Student: The target is the Helicobacter damage-control phosphatase ARMT1-like metal-binding domain-containing protein.

Target sequence: MRTTLECLECLRTQAKRTLYYHTATQASFALPILDSLPLCPPPKLAVPVYESISAFVGKSDLYKEQKTRSIQKARQALQQIQASITAPHSLEFGIRLAALGNIIDYGSASGFDVESCLFDMDSMEFAIYDIEHLGQKLASAQELVYIGDNAGEDVFDSAFINILLALYPKLKVYYFTRGAPIINDITLQDLHDNNSPILEVCEVVDSGVRSPGFLYEYASSQAKELYDRADVVLAKGMGNFECLEDRVDSRVFLLFKIKCAVVARFLQQPQGSFVLKNLRAS

Starting binder sequence: SFMENLVDNAESFVSKSRKILEEVQDNPEDAEFIYDAIATLEELLAVIKELLEKLEEAGGDDNDIRDEGPDYFDEAIDIFDKVERIYERYKRNR

Co-folded model of the target and the binder:
Amino acid sequence: MRTTLECLECLRTQAKRTLYYHTATQASFALPILDSLPLCPPPKLAVPVYESISAFVGKSDLYKEQKTRSIQKARQALQQIQASITAPHSLEFGIRLAALGNIIDYGSASGFDVESCLFDMDSMEFAIYDIEHLGQKLASAQELVYIGDNAGEDVFDSAFINILLALYPKLKVYYFTRGAPIINDITLQDLHDNNSPILEVCEVVDSGVRSPGFLYEYASSQAKELYDRADVVLAKGMGNFECLEDRVDSRVFLLFKIKCAVVARFLQQPQGSFVLKNLRAS
Amino acid sequence: SFMENLVDNAESFVSKSRKILEEVQDNPEDAEFIYDAIATLEELLAVIKELLEKLEEAGGDDNDIRDEGPDYFDEAIDIFDKVERIYERYKRNR
Repeated sequence: MRTTLECLECLRTQAKRTLYYHTATQASFALPILDSLPLCPPPKLAVPVYESISAFVGKSDLYKEQKTRSIQKARQALQQIQASITAPHSLEFGIRLAALGNIIDYGSASGFDVESCLFDMDSMEFAIYDIEHLGQKLASAQELVYIGDNAGEDVFDSAFINILLALYPKLKVYYFTRGAPIINDITLQDLHDNNSPILEVCEVVDSGVRSPGFLYEYASSQAKELYDRADVVLAKGMGNFECLEDRVDSRVFLLFKIKCAVVARFLQQPQGSFVLKNLRAS
Repeated sequence: SFMENLVDNAESFVSKSRKILEEVQDNPEDAEFIYDAIATLEELLAVIKELLEKLEEAGGDDNDIRDEGPDYFDEAIDIFDKVERIYERYKRNR
């Protein structure tokens, strides 16, 4: 998806927030924001902006403590949610569980309310819902590449992967992390530092991607090889959508919430809606 | 410290917003918005200062306080961004 003026403004706002978290003096810092719209997806622009902030404040991981807390809170939330559920787990339940992990505010000081989480799962409205196509592809698949998004979501992703392995016992899952700290996106180091349950359910792969969306050009040789040979690719979050949506690839499914007006207009779907979209399904 | 950065920046938002209010007095709608924004920013600053005091009383080691501070501060950023946008428009149209 091409970057718009609204995407540039969103990036500036988020970058300022990040800067304010780490310093009270901004007078000498200028964000490297372009005066013209580049022909690239918004996650590609985030790389030089956040690298500049990291260099200025002298920290490589600007969100390390926040990511740690998000993973801890996600474990507590999942444990409470699972204790309240007795029904057999379907592919639809797994999709809603993974989507719930994307919308929980892990940075909030507010505690998790189980009843609110269960209500949110039941209330999810999918504007695009290619679950039947996903199930058909998974039924004959040997390899799934699962591209993660933010820290904390890895916990819910692990629960969904357990459901996938139970439904499709022949399936091999490769969980892709980002290759470097970028905002609150999940890295392999974050998984190990926090002993994420994802490490016990599937093979985790450092993709080498340093953007907050899966740019194939940034991927390591290993990640490209696994991506290219996978029978199914499931990518979580709006950043991965922005990077992958223009590919002609029927193996790719995107699972995210429409969080901004730009994506809502691009898809011609309501902001706040959930999306499970196959790239070949129109 | 992290919380001290939030306090210092929120204080700056209030101070800058007060200066902007003085300059935009000839536009009643902009002045009214900024006046109300300053009141909200001062309330948010007071809460953030109280959280910093509680964190100091806890010896600097309370993750719930550290998580709560950013929520209030993010609201302050959003309000100050609106004040800045109004001021840029005002300067452009003057």

Tutor: All the structures and binding effects we discuss are computed predictions, not measurements.

Student: The first variant combines N5S and N63D. Binder Asn5, in helix 1, hydrogen-bonds to the backbone of target His22 and touches Thr23. Binder Asn63, in helix 3, rests against target Arg69. Where does the variant land relative to the start?

Tutor: Below it in predicted binding, so the start remains the running best. No reliable bound arrangement emerges. Serine may be too short to reach the target backbone, but the mutations' effects cannot be separated.

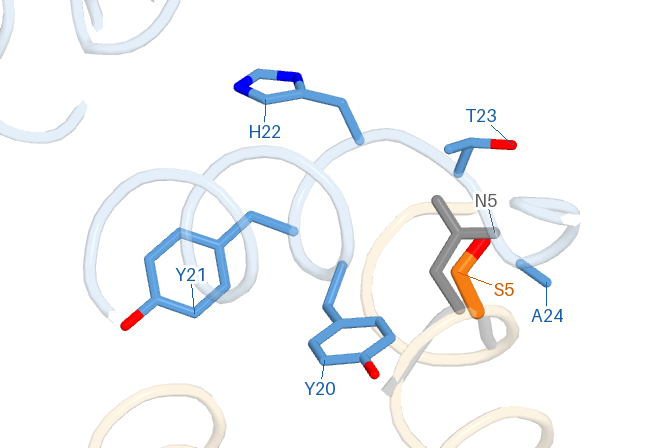
N5S is overlaid on the earlier pose, with the old side chain gray, the new one orange and target Tyr20 through Ala24 blue. Each close-up shows one of several predicted models, with close polar atoms joined by dashes; the description keeps to bonds found in a majority of the models.

Student: Next come F13L, F73N and D74Q. Binder Phe13 touches target Tyr20, and binder Phe73 touches Tyr20 and Tyr21. Binder Asp74 forms a salt bridge with target Arg17 and a hydrogen bond with Tyr21. Is the effect enhancing, neutral or detrimental?

Tutor: Strongly detrimental, by prediction, and the binder's placement is uncertain. Removing aromatic rings from the target's tyrosines while neutralizing the partner of its arginine probably undermines both packing and charge pairing.

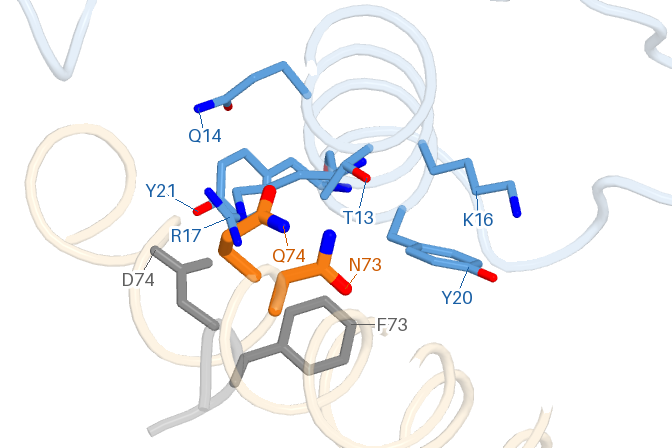
D74Q and F73N are superimposed on the earlier pose near target Arg17, Tyr20 and Tyr21.

Student: N63P with D74I replaces binder Asn63, beside target Arg69, and binder Asp74, the partner of target Arg17 and Tyr21. Does this variant lose or gain affinity?

Tutor: It is predicted to lose a great deal, with no dependable pose. Isoleucine's side chain can form neither the salt bridge nor the hydrogen bond, and proline constrains the backbone. Either could contribute.

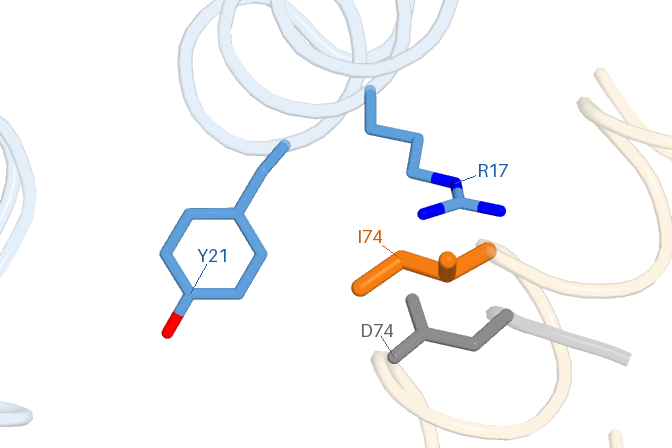
D74I is shown with target Arg17 and Tyr21.

Student: In P70E with D78E, binder Pro70 starts against target Tyr21, and binder Asp78 pairs with target Arg17. Where does this variant land relative to the running best?

Tutor: Above it in the predictions, so both mutations carry forward. Binder Glu70 still touches target Tyr21 and adds a salt bridge to Arg69, while binder Asp64 gains one to target Lys73. Binder Glu78 has no lasting contact. The new charge pairs may outweigh the lost one, though neither mutation is assessed alone.

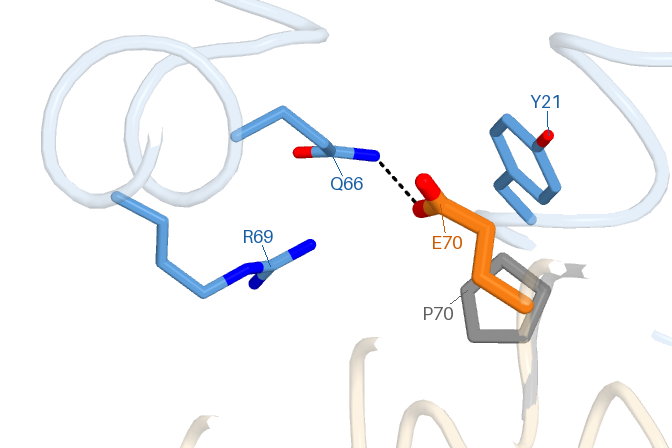
P70E is shown with target Tyr21, Gln66 and Arg69.

Student: Now take D71T and F73Y. Binder Asp71 lies near the similarly charged target Asp105, and binder Phe73 leans on target Tyr20 and Tyr21. How would you classify the effect on affinity?

Tutor: As very detrimental in the modelling, which yields no trustworthy pose. Removing a repulsive charge seems harmless, so I suspect the added hydroxyl fits poorly against the target's tyrosines, but the paired change leaves that open.

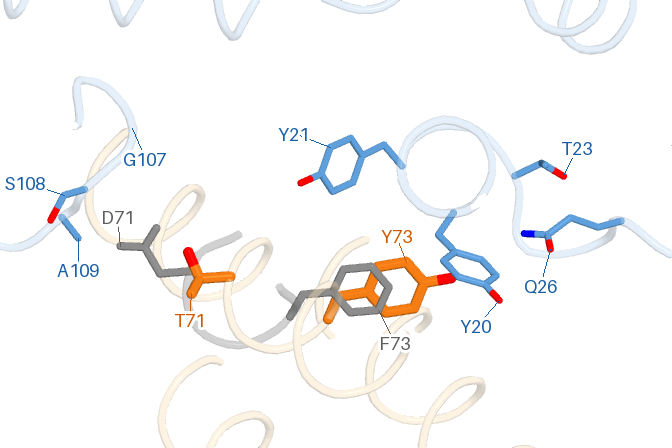
F73Y and D71T are laid onto the earlier pose near target Tyr20, Tyr21 and Gly107 through Ala109.

Student: What about E32D, E50D and E68A? Binder Glu32 and Glu50, in helix 2, make no consistent target contact, while binder Glu68 touches target Ala109. Is affinity lost or gained?

Tutor: Neither: predicted affinity is about the same, and the running best stays. Binder Ala68 only grazes target Ala109, and the new aspartates remain off the interface. These glutamates apparently contribute little.

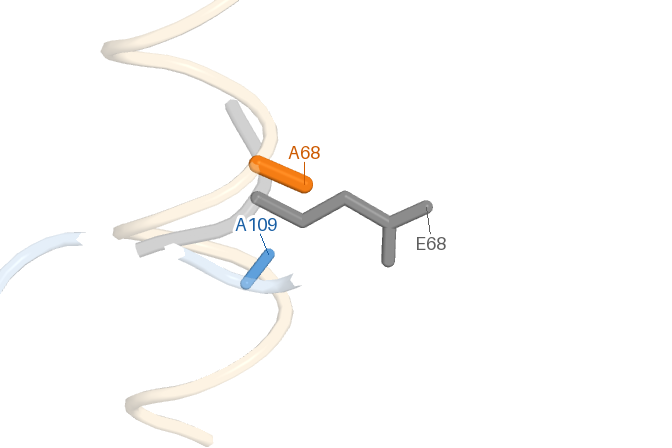
E68A is shown beside target Ala109.

Student: I77E changes binder Ile77, which lies against target Arg17 and Tyr20. Where does this variant land?

Tutor: Far below the running best in predicted binding, without a convincing pose. A nearby arginine might seem to invite glutamate, but this position probably needs nonpolar contact with the arginine's carbon chain and the tyrosine ring. Burying a charge there would be costly.

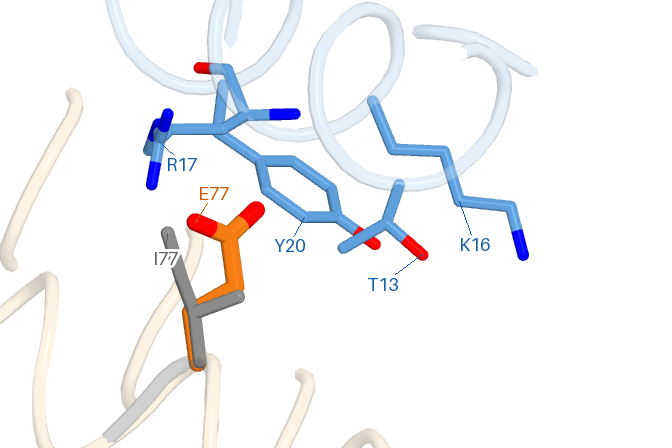
I77E is overlaid on the earlier pose with target Thr13, Lys16, Arg17 and Tyr20.

Student: D67W replaces binder Asp67, which forms salt bridges with target Arg69 and Lys73 and touches Gly107 and Ala109. Is that enhancing, neutral or detrimental?

Tutor: Roughly neutral, as computed, so it is not kept. Binder Trp67 gives up the salt bridges and lies against target Arg69 and Gly107. Its broad ring may repay in packing what is lost in charge attraction.

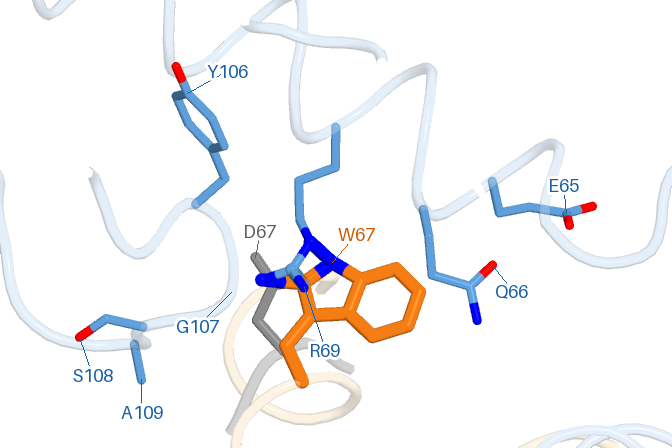
D67W is shown with target residues including Gln66, Arg69, Gly107 and Ala109.

Student: Consider N5S, F13Y and E70Y. In the running best, binder Asn5 hydrogen-bonds to the backbone of target Tyr21 and touches Thr23. Binder Phe13 meets target Tyr20, and binder Glu70 engages target Tyr21 and Arg69. Does affinity fall or rise?

Tutor: It is expected to fall sharply, and the new contacts cannot be placed with confidence. Losing the salt bridge to target Arg69 could matter, as could the shorter serine or the hydroxyl at binder position 13.

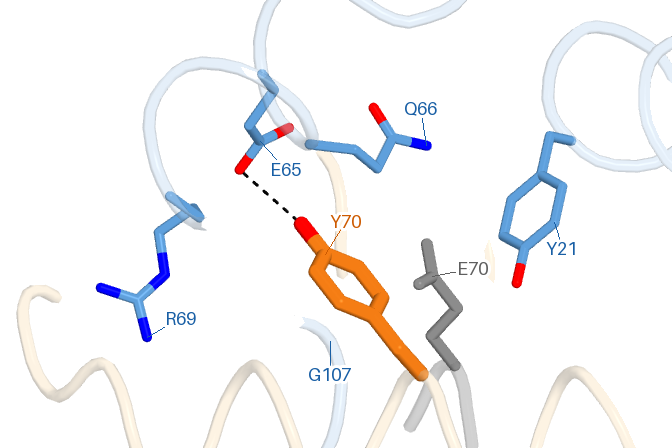
E70Y is shown with target Tyr21, Glu65, Gln66, Arg69 and Gly107.

Student: R66L replaces binder Arg66, a helix 3 residue that just brushes target Arg69. Where does it stand against the running best?

Tutor: Above it, by prediction, and R66L is kept. Binder Leu66 also only brushes target Arg69, but hydrogen bonds appear from binder Asn63 to target Gln72 and from binder Glu70 to target Tyr21. Removing a positive charge beside the target's arginine plausibly eases repulsion and lets the neighbors settle.

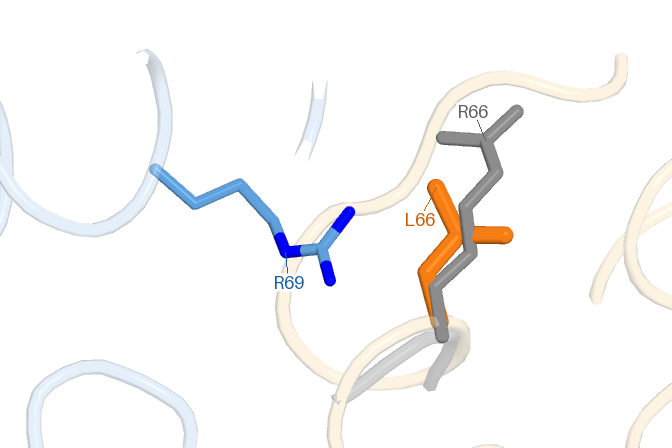
R66L is shown beside target Arg69.

Student: I77V returns to binder Ile77, against target Arg17 and Tyr20. Is this mutation enhancing, neutral or detrimental?

Tutor: Enhancing, in the predictions, so it joins the running best. Binder Val77 keeps the same partners. Binder Asp74 now presses against target Arg17, and binder Asp81 hydrogen-bonds to target Thr13, although binder Asp71 comes close to the negative target Asp105. Unlike glutamate, valine preserves the nonpolar contact, and its smaller size may let helix 3 seat more closely.

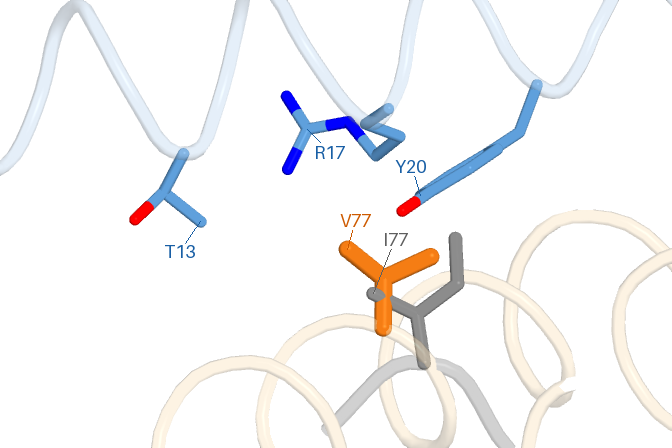
I77V is shown with target Thr13, Arg17 and Tyr20.

Student: Next are D8M, N9W and R85L. Binder Asp8 touches target Ala24, binder Asn9 hydrogen-bonds to the backbone of target Tyr20 and Thr23, and binder Arg85 has no regular partner. Does the variant lose or gain affinity?

Tutor: It loses predicted affinity and is set aside. Binder Met8 still touches target Ala24, and binder Leu85 stays unengaged. Binder Trp9 keeps the backbone bonds and spreads across target Thr23 through Gln26, while binder Asn5 and Glu70 trade their hydrogen bonds with target Tyr21 for others. These contacts do not clearly explain the loss.

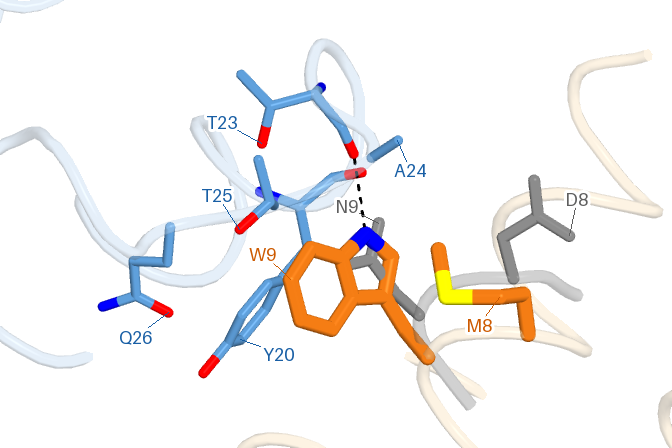
N9W and D8M are shown with target Tyr20 and Thr23 through Gln26.

Student: Another variant combines D8A, E68D and D71A. Binder Asp8 rests on target Ala24, binder Glu68 skims target Gly107 and Ala109, and binder Asp71 sits near target Asp105. Where does it land?

Tutor: Above the running best in computed binding, so all three carry forward. Binder Ala8 grazes target Ala24, binder Asp68 grazes target Ser108, and binder Ala71 has no persistent contact. Binder Asn5 gains packing against target Tyr21, while binder Glu70 loses its hydrogen bond to that tyrosine and binder Asp81 loses a salt bridge to target Lys16. Relief of repulsion near target Asp105 is a plausible reason, but no variant isolates it.

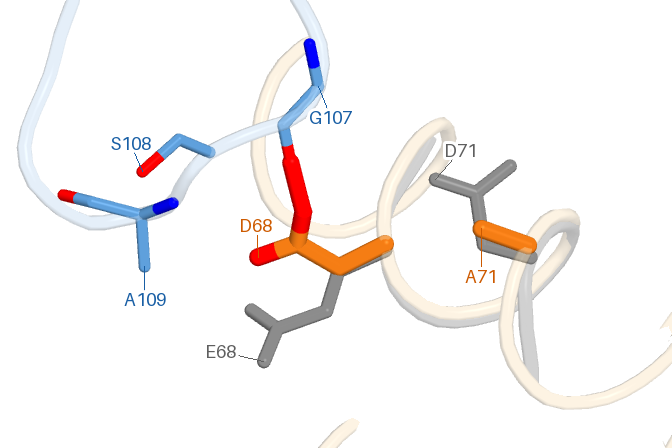
E68D and D71A are shown with target Gly107, Ser108 and Ala109.

Student: E43D shortens binder Glu43, a helix 2 residue without sustained target contact. How would you classify its effect?

Tutor: As about neutral for predicted affinity, leaving the running best unchanged. Binder Asp43 is likewise off the interface and keeps the charge, which probably explains the result.

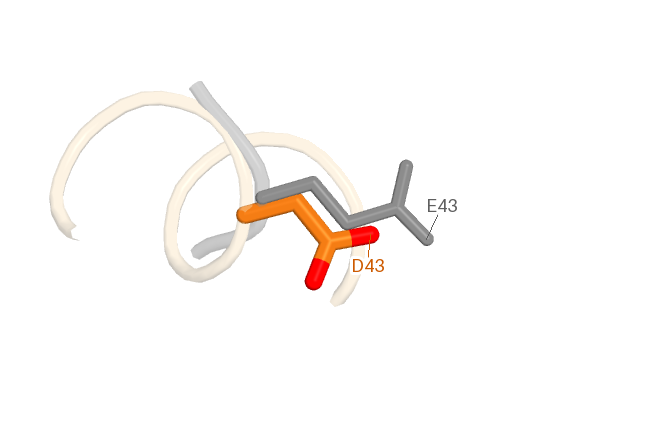
E43D is shown with no target residue near enough to draw.

Student: Which design is best overall?

Tutor: The one carrying D8A, R66L, E68D, P70E, D71A, I77V and D78E. Its predicted binding is far better than the start's, and its interface is modelled with confidence.

Its sequence: SFMENLVANAESFVSKSRKILEEVQDNPEDAEFIYDAIATLEELLAVIKELLEKLEEAGGDDNDILDDGEAYFDEAVEIFDKVERIYERYKRNR

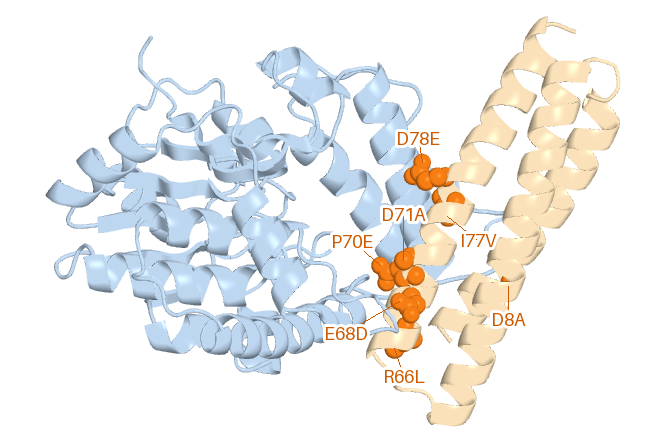
The whole final complex shows the target in pale blue and the binder in pale orange, with side chains that differ from the start as orange spheres.

Student: What does this target want from a binder?

Tutor: The predictions favor nonpolar cover for target Tyr20 and Tyr21, supplied by binder Phe2, Leu6, Phe13, Phe73 and Val77, with valine preferred to isoleucine at that last position. Alongside, binder Asn5 and Asn9 offer compact amides that hydrogen-bond to the target backbone.

They also favor acids facing the target's positive charges: binder Asp74 with target Arg17, Glu70 and Asp67 with target Arg69, Asp64 and Asp67 with target Lys73, and Glu84 with target Lys16. Binder position 67 tolerates tryptophan, however. Leucine is preferred to arginine at binder position 66, and an uncharged residue may suit position 71.

They argue against a negative charge at binder position 77 and, less certainly because the mutations come in groups, against replacing binder Phe73 or Asp74 or adding bulk at positions 8 and 9. Conservative swaps on helix 2 bring no predicted benefit.